# Reading a nanobody interface on HPr, one mutation at a time

The starting design is a nanobody (VHH) that lays its CDR3 loop along a strand of the bacterial phosphocarrier protein HPr, with CDR2 resting alongside.

Target sequence: MRRCEVVIRKAVGLHARPAADFVRKAERFKSKVRLAKDGVWVNGKSILSILTLAAENGSVVVLEVKGEDEKEAFEALKAKLEDDT

Starting nanobody: DVQLVESGGGLVQPGGSLRLSCAASGFTASLYTMGWFRQAPGKEREFIGAINLIWGTTYYAVSEKGRFTISRDNSKNTLYLQMNSLRPEDTAVYYCAASKSASIAINAEDYNYWGQGTLVTVSS

Predicted starting complex, target first:
């Protein structure tokens, strides 16, 4: 299991296109993916679940990845969250 | 290159307190995260907590919430770990670690630089 805390620096936060891009990347991996904000965990492979976080620019989000391909998935998904575009 | 040197370890009675220090030197401008791990005999290195050096945000292991506090001095080159209400199971070698990533990871493999450790023994 791999986990990190990321500060969202995307101007629009983790909404609409950034959320869709994250889910598309996460679906390529077999690992289970979870995101959290303010202690509330959601399914990282569900765009509707991610949107409920209401994560904005400056929000603190936790990424957790667990599975056979967790190393590759974690690095790819952490990079998606760190990307400020 | 970056060097991390821990200090402040020693023998303390159960229920006691101890403050560890980590001095960072060398090319520290590349560091975005600093934190603490510990390793008890026969166990893997365990994440305690870390601080983002840019924003000052902290992230702690759930098990250590409320007993341990991470702070830094005005120079931002020294990290502290304040440990309160110490228990025998807190006996371990405590390591300072640093990362080039602004994201606070809990896994030791995500940290680029390590100190040599300081021993903390909690025993009556």
């Amino acid at each position: 299991m791999r986990r990190c805390e990321v500060v969202i620096r995307k101007a629009v936060g983790l909404h609409a296109r950034p959320a869709a891009d994250f889910v598309r990347k996460a679906e390529r991996f077999k690992s289970k993916v979870r995101l959290a904000k303010d202690g509330v965990w959601v399914n990282g492979k569900s765009i509707l679940s991610i949107l409920t976080l209401a994560a904005e620019n400056g929000s603190v989000v936790v990424l957790e990845v667990k599975g056979e391909d967790e190393k590759e998935a974690f690095e790819a998904l952490k990079a998606k969250l760190e990307d400020d575009t | 290159d970056v060097q991390l040197v821990e200090s402040g370890g020693g023998l303390v009675q159960p229920g006691g307190s101890l403050r560890l220090s980590c001095a960072a030197s060398g090319f520290t401008a590349s560091l975005y995260t600093m934190g603490w791990f510990r390793q008890a005999p026969g166990k893997e290195r365990e994440f305690i907590g870390a601080i983002n050096l840019i924003w000052g945000t902290t992230y702690y292991a759930v098990s250590e919430k409320g007993r341990f506090t991470i702070s830094r001095d005005n120079s931002k080159n020294t990290l502290y770990l304040q440990m309160n209400s110490l228990r025998p199971e807190d006996t371990a070698v405590y390591y300072c670690a640093a990362s080039k990533s602004a994201s606070i990871a809990i896994n030791a493999e995500d940290y680029n630089y390590w100190g040599q450790g300081t021993l903390v023994t909690v025993s009556s």

Residues are numbered sequentially along each chain, not by an antibody scheme. All structures and outcomes here are computed, with binding judged from a model's scoring of the interface and never measured.

In the binder's CDR3, I104 and I106 form backbone-to-backbone hydrogen bonds with target E5 and R3, and N107 hydrogen-bonds to the backbone of target M1 and R3. Binder S101 and S103 hydrogen-bond to E82 on a target helix, while E109 and D110 form salt bridges with target R2. In CDR2, W55 lies against target V7 and R9, and Y59 against target R3, E5 and V62.

Each candidate carries a mutation in the binder and is compared with the incumbent, the best design so far.

## I104V

What happens when I104 in CDR3 is shortened to valine? The result is a large predicted loss. I104 bonds to the backbone of target E5, whereas the candidate cannot be placed reliably on HPr. Valine has the same backbone groups, so the side chain probably matters too.

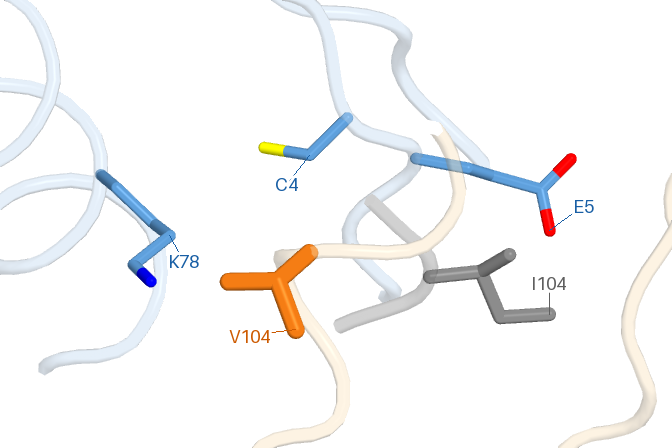
I104V overlaid on the earlier pose, with the old side chain in gray, the new one in orange and target C4, E5 and K78 in blue. Only one of the repeated predictions is pictured each time, with dashes for its possible hydrogen bonds; the text follows the consensus of the predictions, so the two can differ.

## I106W

How does tryptophan fare in place of CDR3's I106? It is predicted to be highly damaging. Isoleucine rests against target R3 and pairs with its backbone, but the candidate has no dependable binding mode. The broad indole ring may be too bulky where the two backbones meet.

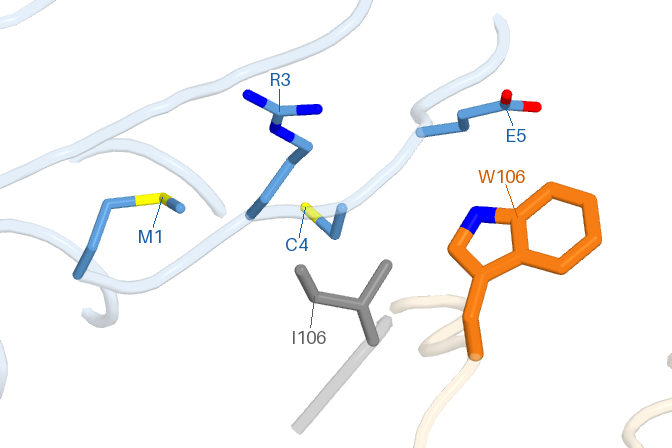
I106W with target M1, R3, C4 and E5.

## I104N

What does asparagine do at position 104? This candidate is far inferior by the score. Its placement is uncertain, so the backbone bond to target E5 cannot be followed. Asparagine is similar in size to isoleucine but polar, which suggests that hydrophobic character or shape counts here.

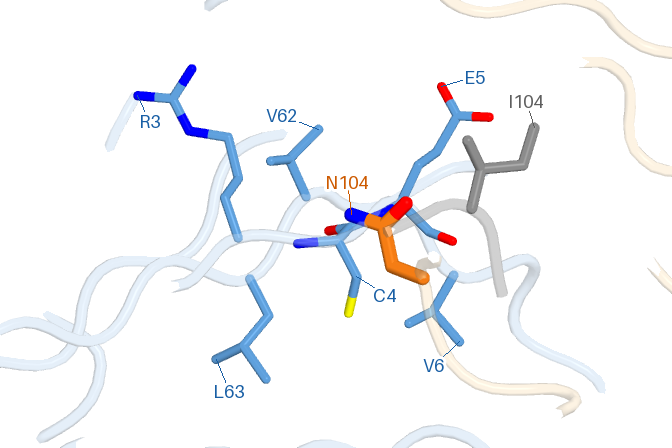
I104N overlaid on the earlier pose, near target R3, C4, E5, V6, V62 and L63.

## I106L

What follows when I106 becomes its isomer, leucine? The nanobody is predicted to bind much more weakly. The incumbent's fit against target R3 gives way to an unresolved arrangement. Leucine preserves size and hydrophobicity but branches one carbon farther from the backbone, so shape is the likely issue.

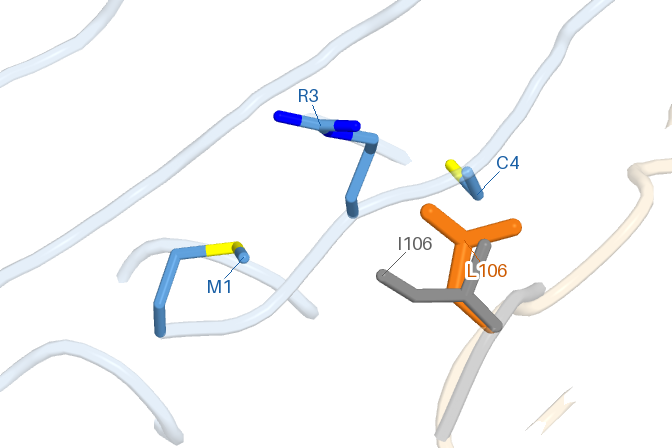
I106L overlaid on the earlier pose, near target M1, R3 and C4.

## I106E

How does a negative charge fare at position 106? Glutamate brings a large predicted loss. Since I106 lies against target R3, a salt bridge might seem possible, yet no convincing complex emerges. A nearby arginine apparently does not compensate for removing the hydrophobic side chain.

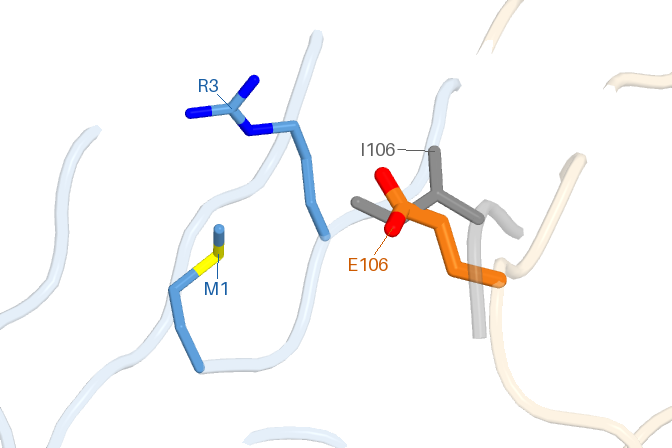
I106E with target M1 and R3.

## D110V

What is the effect of exchanging D110 in CDR3 for valine? The mutation is predicted to be severely damaging. D110 forms a salt bridge with target R2 while sitting near the like charge of target E75, and the candidate has no reliable placement. Losing the attraction plausibly costs more than relieving the repulsion saves.

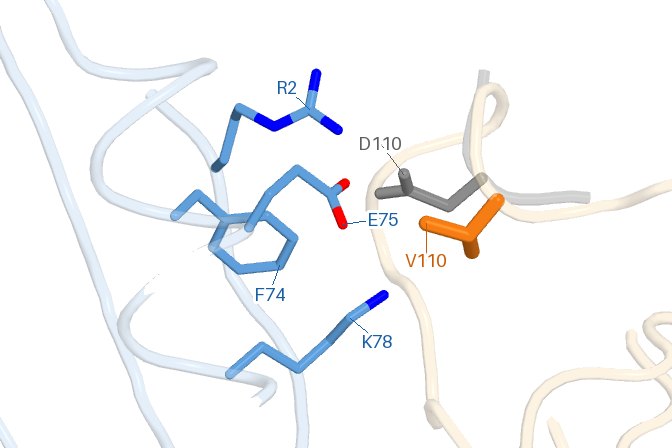
D110V overlaid on the earlier pose, near target R2, F74, E75 and K78.

## W55R

How does arginine compare with W55 in CDR2? It is far inferior by the score. Tryptophan covers target V7 and R9, while the arginine variant finds no clear position on HPr. The mutation removes a flat aromatic surface and introduces positive charge near target R9, and either could contribute.

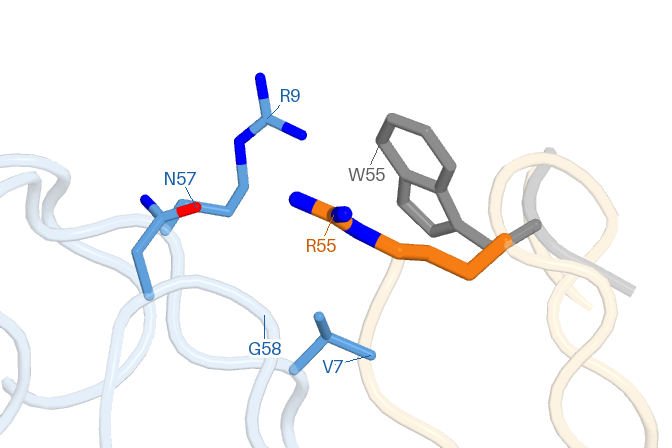
W55R with target V7, R9, N57 and G58.

## I104R

What does arginine bring to position 104? The predicted loss is large. I104 pairs with the backbone of target E5, but placing a positive charge by that glutamate yields no trustworthy complex. A long, charged side chain seems a poor substitute for a compact hydrophobic one.

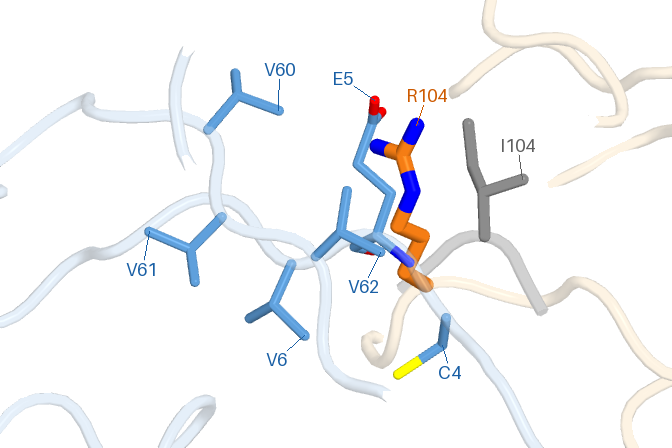
I104R overlaid on the earlier pose, near target C4, E5, V6, V60, V61 and V62.

## D110E

What happens when D110 is lengthened to glutamate? This is a predicted gain, and the candidate becomes the incumbent. E110 keeps the salt bridge with target R2, adds another with target K78 and rests against target F74, although target E75 remains close. The extra methylene probably lets the acid reach both the strand and the helix. Together with D110V, this suggests that charge and reach both matter.

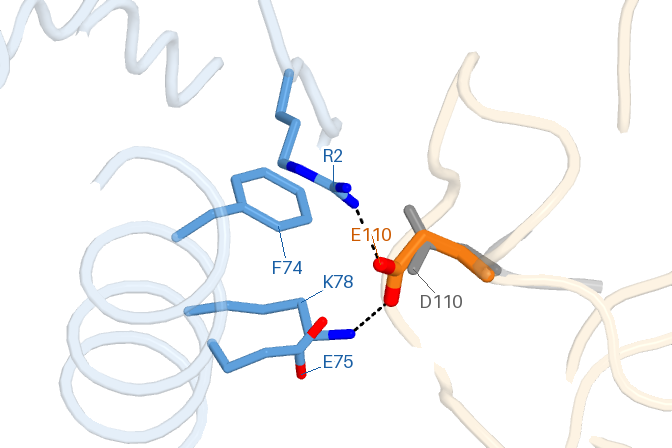
D110E with target R2, F74, E75 and K78.

## T57I

With E110 in place, how does isoleucine fare at CDR2 position 57? It is predicted to be advantageous and is carried forward with D110E. T57 only grazes target E5 and V7, whereas I57 settles against target V60, a natural partner for a nonpolar side chain. Binder S103 also trades contact with target C4 and K78 for contact with V6, so the benefit may not be wholly local.

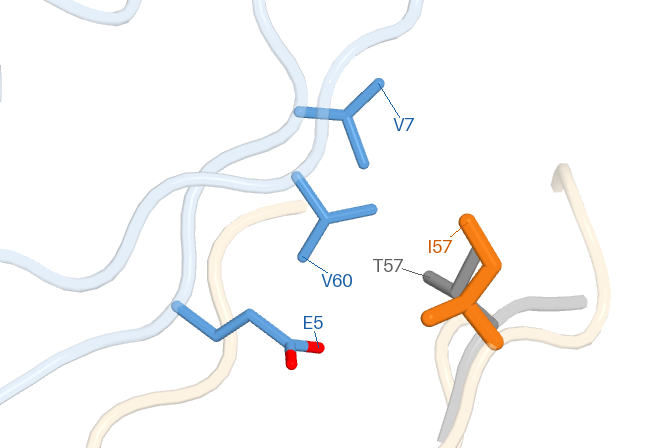
T57I with target E5, V7 and V60.

## I106L in a second background

How does leucine at 106 compare once I57 and E110 are present? It is again predicted to bind much more weakly. The incumbent's I106 contacts target M1 as well as R3 and keeps its backbone bond, while the candidate's position is unresolved. The gains elsewhere do not appear to relax the preference for isoleucine.

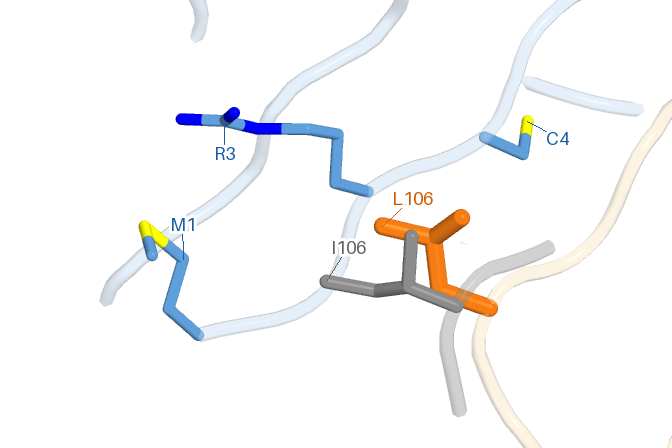
I106L with target M1, R3 and C4.

## I104V in a second background

What does valine at 104 do to this incumbent? It is predicted to be strongly damaging. This time the complex can be modelled, and the backbone bond to target E5 survives. Binder Y59 loses contact with target R3, and binder S103 regains target K78. The smaller side chain may alter how the loops sit, but these shifts do not clearly explain so large a loss.

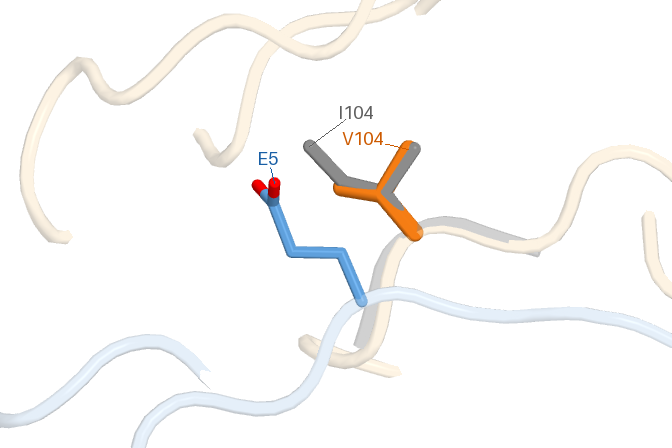
I104V with target E5.

## A105D

What follows when A105 in CDR3 becomes aspartate? The candidate is far inferior by the score. Alanine just brushes target R3 and C4, whereas aspartate presses against target C4 and F74 and forms a salt bridge with K78. However, binder I106 loses contact with target M1, and binder N107 loses both its bond to the M1 backbone and its contact with target R2. Accommodating the larger, charged group may pull the loop away from the target's N-terminus.

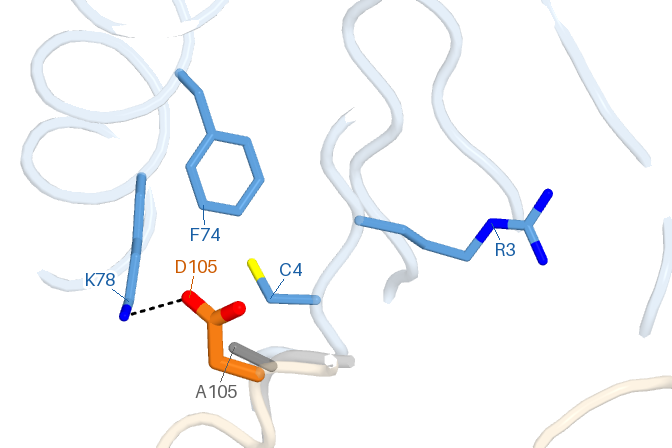
A105D with target R3, C4, F74 and K78.

## I106W in a second background

How does tryptophan at 106 fare alongside I57 and E110? Once more the predicted loss is large. Isoleucine's fit against target M1 and R3 is replaced by no dependable arrangement, consistent with a site poorly shaped for a large ring.

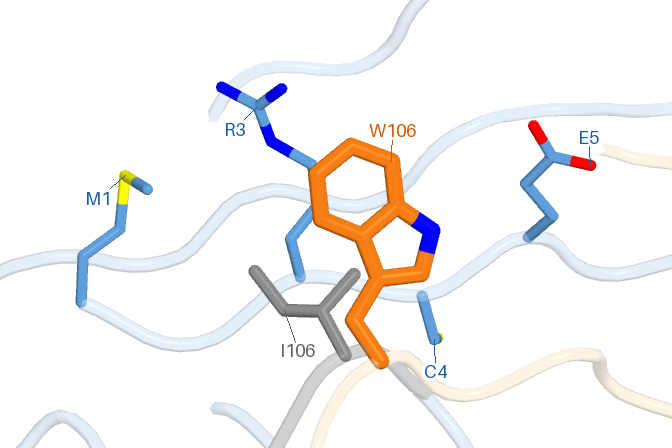
I106W with target M1, R3, C4 and E5.

## W55G

What happens when glycine replaces W55? The nanobody is predicted to bind far more weakly. No side chain remains to cover target V7 and R9, and the complex becomes uncertain. Because both glycine and arginine fare badly, loss of the aromatic surface is the simplest shared explanation.

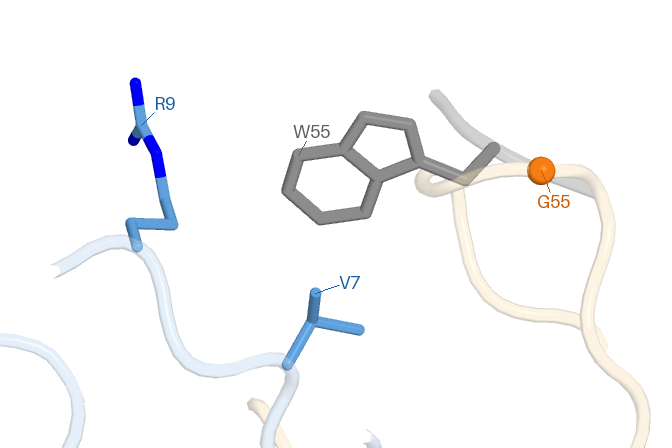
W55G overlaid on the earlier pose, near target V7 and R9.

## I104F

How does phenylalanine compare with I104? It is predicted to be highly damaging. The incumbent pairs with the backbone of target E5 here, but the candidate cannot be positioned with confidence. With valine, asparagine and arginine also disfavored, the position appears to need isoleucine's particular shape, beyond hydrophobicity alone.

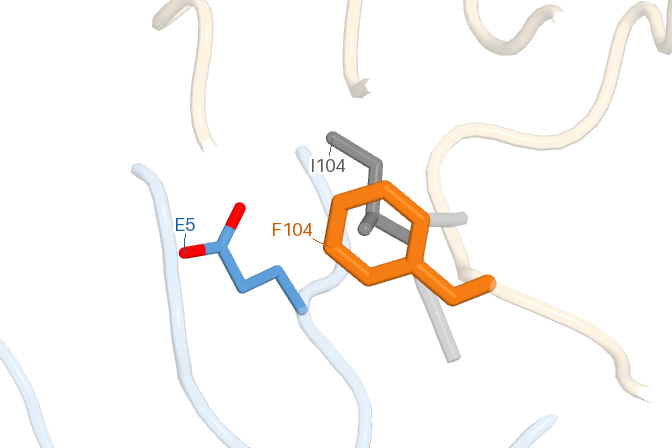
I104F with target E5.

## Y32K

What is the effect of changing Y32 in CDR1 to lysine? The candidate is superior by the score, so K32 joins I57 and E110 in the incumbent. Neither tyrosine nor lysine makes lasting contact with HPr, so the contacts do not explain the gain. An indirect effect on loop conformation or overall charge is possible.

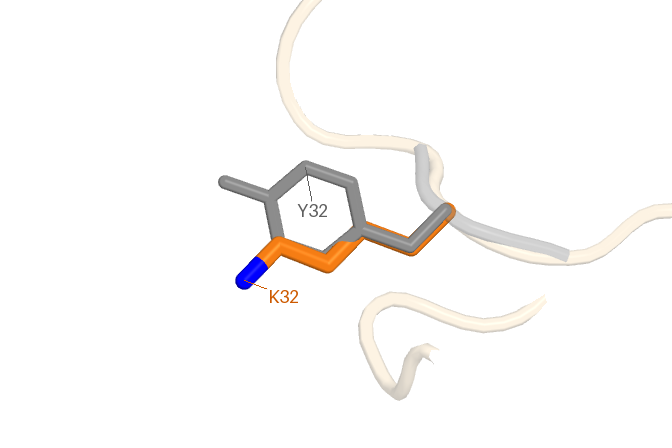
Y32K, with no target residue close enough to be drawn.

## I106L in a third background

What does leucine at 106 do with K32 present? It gives another large predicted loss. Here L106 retains both the backbone bond and the packing with target R3, but lacks isoleucine's contact with target M1. This supports the inference that the branch position governs the fit near the target's N-terminus.

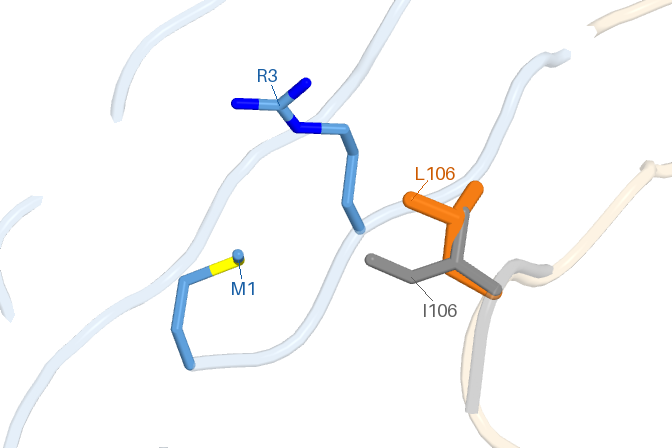
I106L with target M1 and R3.

## N107E

How does glutamate fare in place of N107 in CDR3? It is predicted to be strongly damaging, and the incumbent stands. E107 still touches target R2 and bonds to the backbone of R3, but the bond to target M1 disappears, as does binder I106's contact with M1. Asparagine's amide can both donate and accept hydrogen bonds, while the longer glutamate can only accept, which may account for the difference.

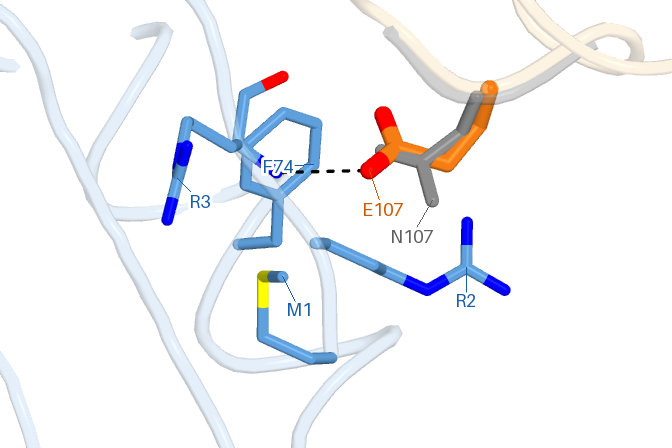
N107E with target M1, R2, R3 and F74.

## The design with Y32K, T57I and D110E

The best design overall carries Y32K, T57I and D110E. It is predicted to bind much more tightly than the start, and its interface is modelled with confidence.

Final nanobody: DVQLVESGGGLVQPGGSLRLSCAASGFTASLKTMGWFRQAPGKEREFIGAINLIWGITYYAVSEKGRFTISRDNSKNTLYLQMNSLRPEDTAVYYCAASKSASIAINAEEYNYWGQGTLVTVSS

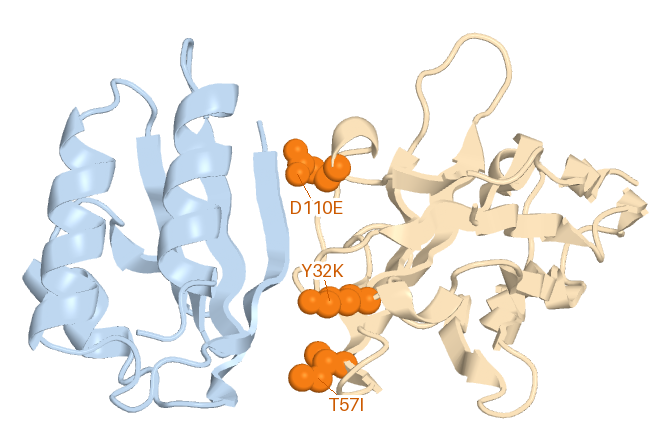
The whole final complex, with HPr in pale blue, the nanobody in pale orange and the side chains changed by Y32K, T57I and D110E as orange spheres.

## What HPr wants from a binder

The predictions favor a CDR3 that pairs its backbone with the target strand at R3 and E5, using isoleucine at binder positions 104 and 106. They prefer a small alanine between these and asparagine at 107 to hold the target's N-terminus. At binder position 110 they favor an acid long enough to reach both target R2 and K78.

In CDR2, the preferred residues are a broad aromatic W55 over target V7 and R9 and a hydrophobic I57 against target V60. Lysine is favored over tyrosine at binder position 32, for unclear reasons. Binder Y59, S101, S103 and E109 also form part of the interface, but no candidate tests alternatives to them.

The predictions argue against replacing either CDR3 isoleucine, even with a close relative, and against removing the ring at 55 or the charge at 110. They also discourage adding a charge simply because an opposite one lies nearby on the target, since I104R, A105D, I106E and N107E all bring large predicted losses.